Researcher: The target is a bacterial universal stress protein: MTDYYKNILVPVDGSEQSYKAVDEAIRIARLNHAKLHVLTVKDINKYYGAVHKGIVETPGLDQLAQDILANSKDIIREQVEYETYEIAGKPKLRIVNFAEEEDKNIDLIVIGATGTDMFDRLLVGSTTNYVINHAPCNVIVIKK

The starting binder is a nanobody, numbered sequentially along its chain: EVQLVESGGGLVQAGGSLRLSCVASGIKLSSLLTAWYRQPPGNERDWVATIMIKTLDYADSVKGRFTVSRDNAKNTLYLQMNSLEPEDTATYYCWDFSSDIWGQGTLVTVSS

Modeller: All structures and binding changes here are computational predictions, not experimental observations.

Researcher: In the first trial, would T55->S + D57->N count as an affinity-maturing change?

Modeller: No, predicted affinity erodes. In the binder's CDR2, T55 rests against target Q63 and hydrogen-bonds to target D67, while D57 only grazes target P59. The variant loses a methyl group and a negative charge, but has no reliable pose to show which matters.

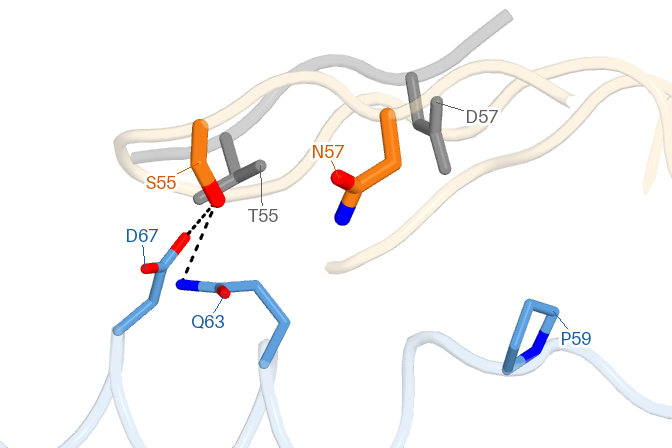
T55->S + D57->N near target P59, Q63 and D67, with old side chains gray, new ones orange and target residues blue. Dashes in these pictures mark polar contacts in a single prediction; the discussion ignores those that don't recur across predictions.

Researcher: Does M52->T weaken or strengthen association with the target?

Modeller: It weakens it, by prediction. M52 in CDR2 lies along a target helix at G60, Q63 and L64. The shorter threonine may not cover that patch in this setting, though its placement is uncertain.

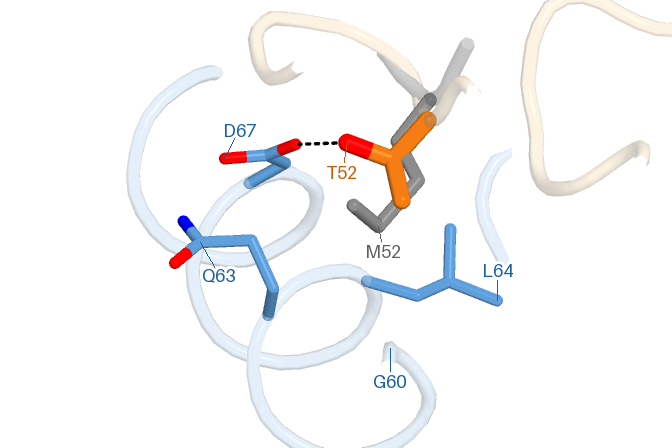
M52->T beside target G60, Q63, L64 and D67.

Researcher: Does K54->R + T55->D + S99->Y outperform the template, our best design so far?

Modeller: No, it is expected to underperform. Binder K54 forms a salt bridge with target D74, T55 bonds to target D67, and S99 in CDR3 skims target K46. Aspartate at 55 could repel D67, but no dependable pose emerges and no change is isolated.

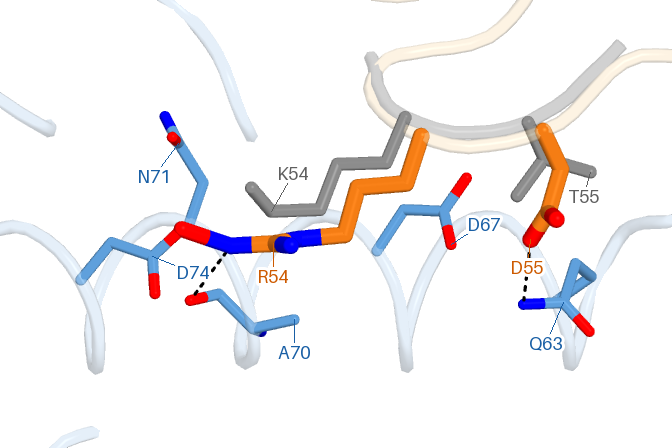
K54->R + T55->D with target Q63, D67, A70, N71 and D74.

Researcher: Is W95->Y + S99->I + I101->D a gain-of-binding variant?

Modeller: No, it loses binding in the model. In CDR3, W95 brushes target T58, S99 brushes target K46, and I101 has no lasting contact. Such sparse contacts do not explain the loss.

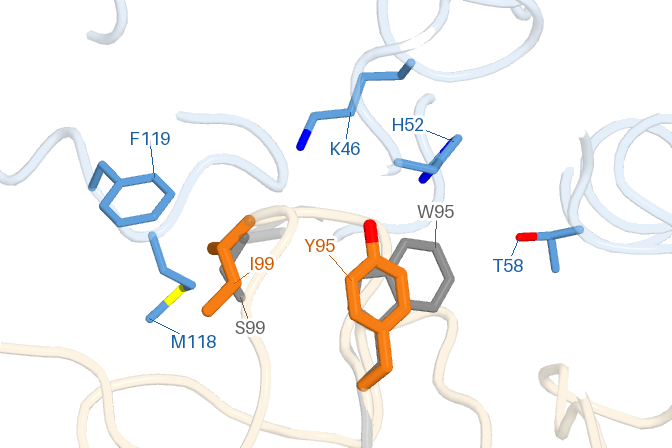
W95->Y + S99->I laid onto the template's pose, near target K46, T58 and M118.

Researcher: Would I53->F mature affinity?

Modeller: No, computed affinity falls. I53 in CDR2 nestles against target D67, I68 and N71. A rigid ring may fit poorly with these binder neighbours, though the model cannot settle on an arrangement.

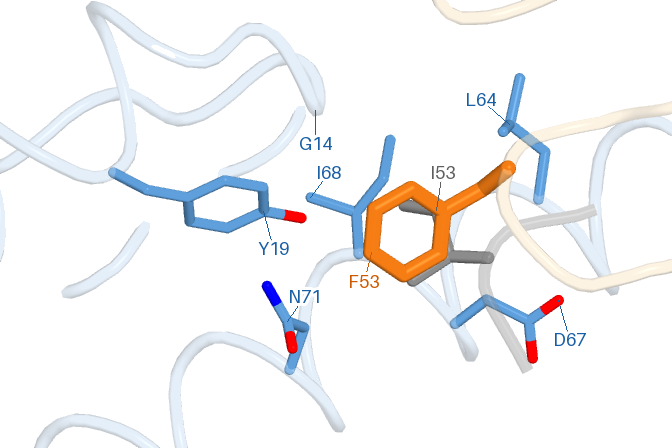
I53->F among target L64, D67, I68 and N71.

Researcher: Does T55->S alone weaken or strengthen association?

Modeller: The prediction is that it weakens it. Serine keeps a hydroxyl that could bond to target D67, but lacks threonine's methyl group. That may loosen the fit against target Q63 here, although the new contacts are unresolved.

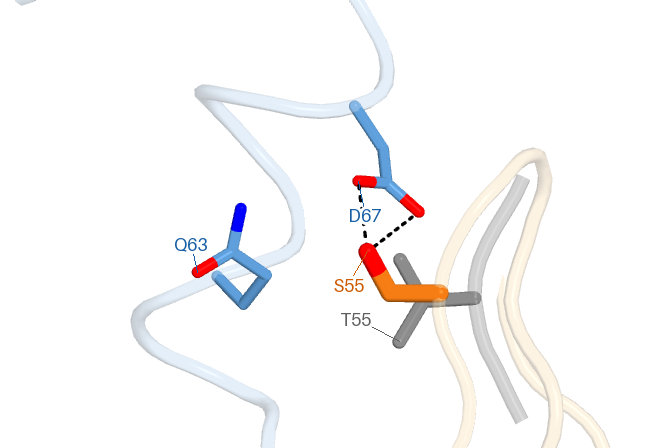
T55->S next to target Q63 and D67.

Researcher: Does F97->M outperform the template?

Modeller: No, modelled binding is poorer. F97 in CDR3 sits among target K46, Y47, L61 and L64, and makes a backbone hydrogen bond with K46. Flexible methionine plausibly fills that largely hydrophobic site less well than a flat ring.

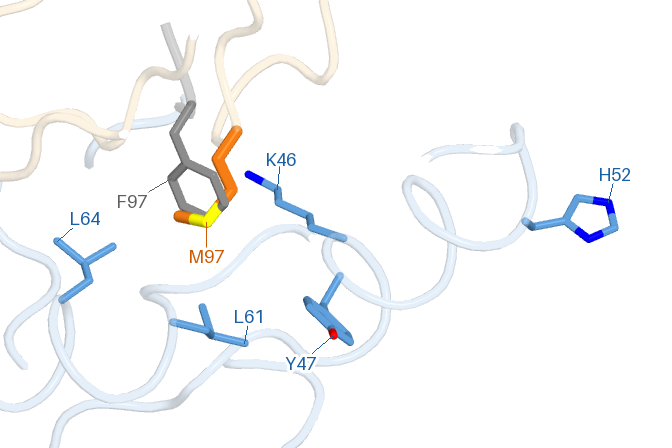
F97->M amid target K46, Y47, L61 and L64.

Researcher: Should T50->A + S99->K be considered a gain of binding?

Modeller: No, it is a predicted loss. T50 in CDR2 lightly touches target T58, and S99 does the same with target K46. Lysine could bring like charges together while alanine removes a hydroxyl, but without a trustworthy pose both explanations are guesses.

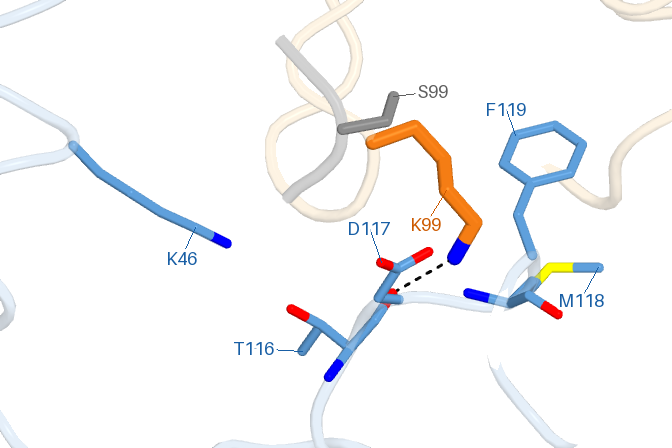
S99->K near target K46, T116 and M118.

Researcher: Is D57->N by itself affinity-maturing?

Modeller: Yes, it matures predicted affinity and becomes the template. The neutral amide only grazes target P59 and G60, but binder T50 gains a hydrogen bond to the P59 backbone. Meanwhile, binder I53 stops packing against target D67, and T55 gives up its Q63 contact and its backbone bond to D67. Removing the charge may let CDR2 settle differently on this acidic helix.

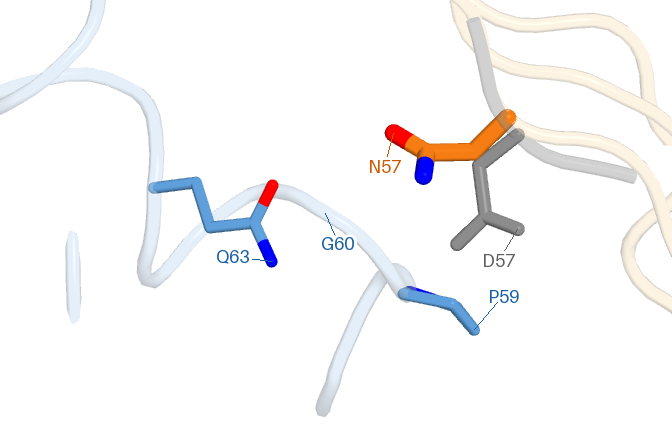
D57->N beside target P59, G60 and Q63.

Researcher: Does D100->S weaken or strengthen association?

Modeller: It sharply weakens modelled association. D100 in CDR3 has no consistent target contact in this template, and the variant has no credible pose, so contacts offer no explanation.

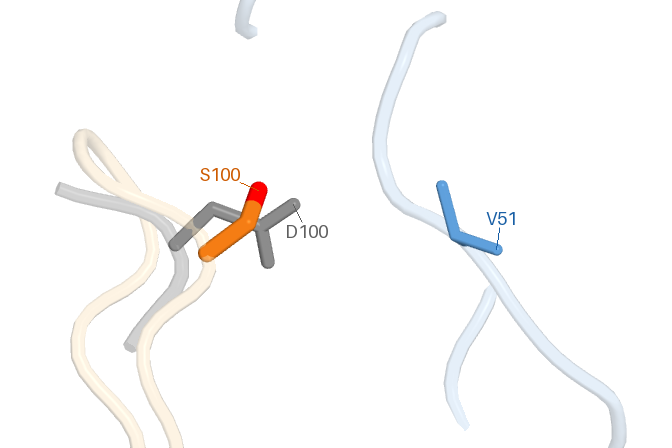
D100->S laid onto the template's pose, with target V51.

Researcher: With N57 in place, does I53->F outperform the template?

Modeller: No, it is predicted to underperform badly. I53 now leans on target I68 and N71, with a backbone bond to D67. The ring again yields no settled pose, suggesting that N57 alone does not help accommodate it.

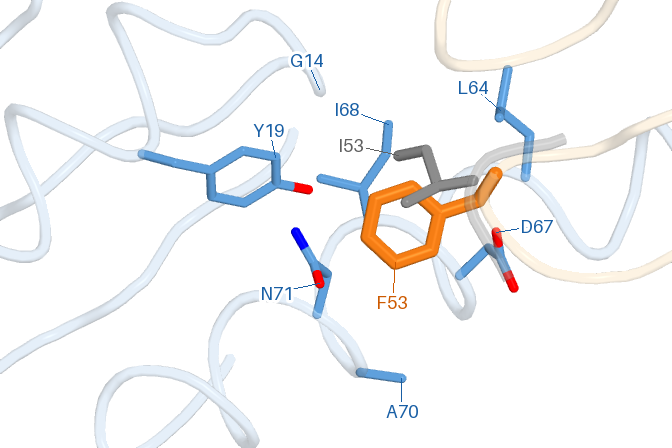
I53->F laid onto the template's pose, near target D67, I68 and N71.

Researcher: Is M52->T a gain-of-binding variant on this template?

Modeller: No, the computed loss is large. M52 covers target G60 and L64, and shortening it may leave a gap that the unchanged neighbours cannot close. Where the threonine sits remains unclear.

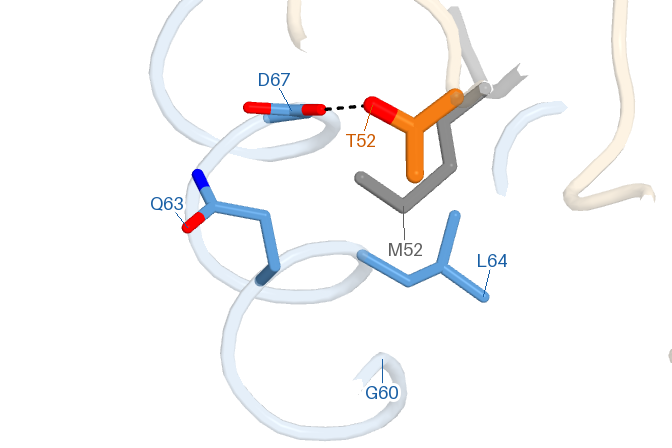
M52->T facing target G60, Q63, L64 and D67.

Researcher: Would M52->T + I53->F + T55->S mature affinity?

Modeller: Yes, predicted affinity improves, and all three enter the template. The pose shifts. T52 gives up methionine's contact with target G60, but rests on Q63 and L64 and hydrogen-bonds to D67. F53 covers target L64, D67 and I68, where isoleucine met I68 and N71. S55 bonds to both target Q63 and D67, where threonine bonded only to D67.

Binder L33 and T50 now reach target G60, and L32 reaches G14. Hydrogen bonds from binder Y37 to target T58 and from T50 to P59 disappear, as does K54's backbone bond to D67. Each change fared worse without the other two, so they appear to cooperate, perhaps because the smaller side chains allow a position that suits the ring.

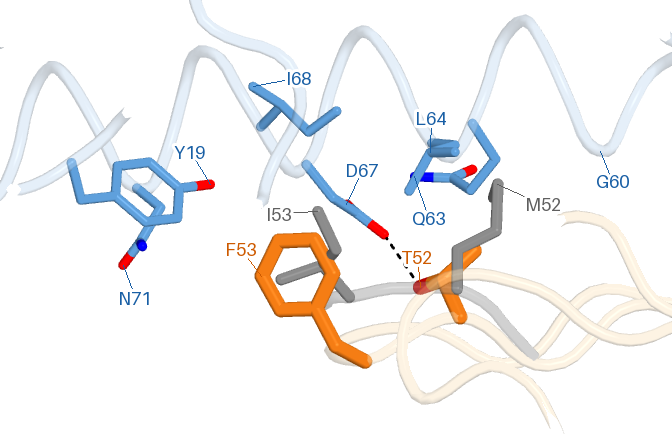
M52->T + I53->F against target Q63, L64, D67 and I68.

Researcher: Does F53->Y + S98->W weaken or strengthen association?

Modeller: It is expected to weaken it greatly. F53 lies on target L64, D67 and I68, while S98 in CDR3 skims target K46, T116 and M118. An added hydroxyl by the hydrophobic residues or a bulky indole could disturb the fit, but no firm pose distinguishes them.

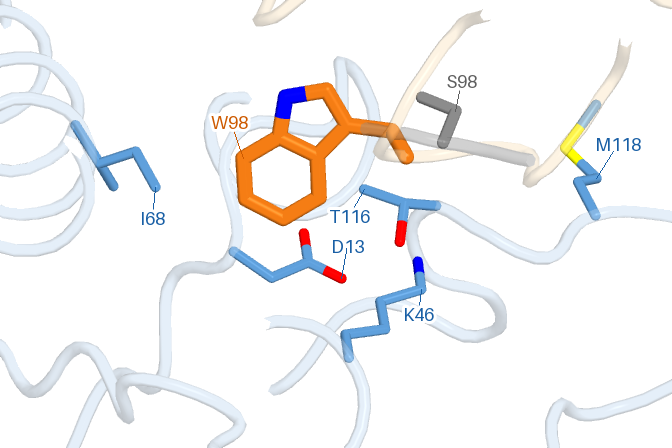
S98->W near target K46, T116 and M118.

Researcher: Does S55->M + N57->F + D100->E outperform the template?

Modeller: No, it falls far behind in the prediction. Methionine cannot replicate S55's hydroxyl bonds to target Q63 and D67. N57, at the edge of Q63, becomes a large ring, and D100, now against target K46, grows longer. The lost bonds are a plausible cause, but the pose is uncertain and the changes are inseparable.

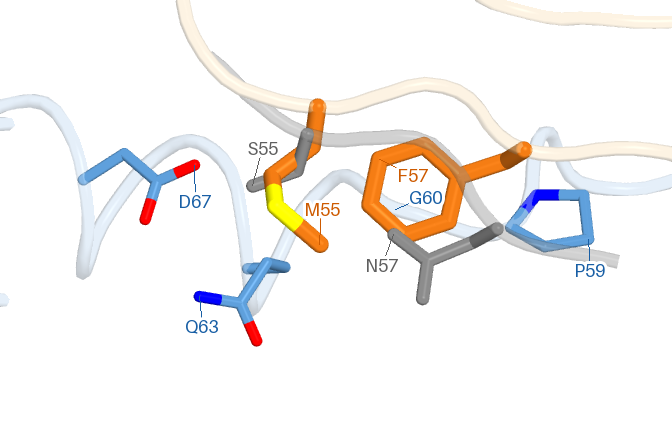
S55->M + N57->F by target P59, G60, Q63 and D67.

Researcher: Is F97->Y + D100->S a gain-of-binding variant?

Modeller: Yes, it gains predicted binding, and both changes are kept. Y97 preserves phenylalanine's backbone bond with target K46 and its contacts with K46, L61 and L64. S100 touches K46 as aspartate did, and binder framework W102 gains contact with target Y47. These modest differences do not show which change helps. D100->S did poorly on an earlier template, so its effect seems to depend on context.

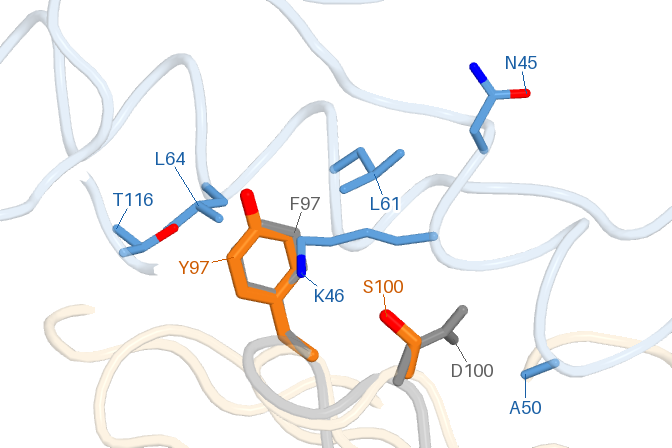
F97->Y + D100->S with target K46, A50, L61 and L64.

Researcher: Which design is best overall?

Modeller: This last one, carrying M52->T + I53->F + T55->S + D57->N + F97->Y + D100->S. Its interface is modelled with confidence, and it is predicted to bind far better than the start.

Its sequence is: EVQLVESGGGLVQAGGSLRLSCVASGIKLSSLLTAWYRQPPGNERDWVATITFKSLNYADSVKGRFTVSRDNAKNTLYLQMNSLEPEDTATYYCWDYSSSIWGQGTLVTVSS

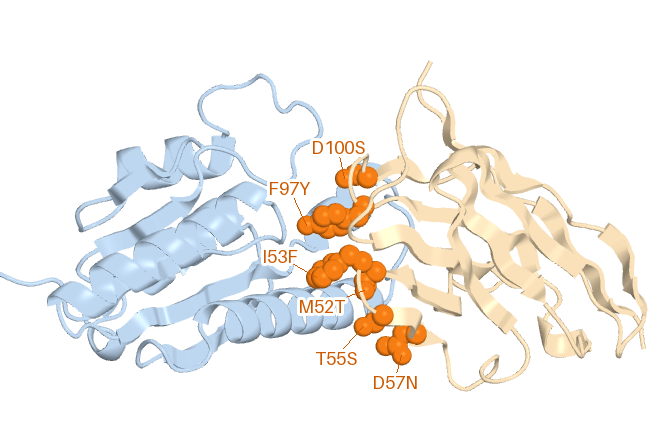
The whole final complex, with the target pale blue, the binder pale orange and side chains that differ from the start as orange spheres.

Researcher: What does this target want from a binder?

Modeller: The predictions favor hydrophobic cover for the target helix bearing L61, L64 and I68, supplied by binder L32, L33, F53 and an aromatic ring at 97. Target Q63 and D67 suit small hydroxyl side chains at binder 52 and 55, with neutral asparagine at 57 also bonding to Q63 in the final design. Around target K46 and Y47, binder W95, Y97 and S100 combine with framework Y37 and W102, while I27 and S98 meet target M118.

The predictions argue against methionine at 97 and against introducing T52, F53 or S55 separately. Acidic or long hydrophobic residues at 55, tryptophan at 98 and larger residues at 99 also merit caution, though they appear only in combined changes.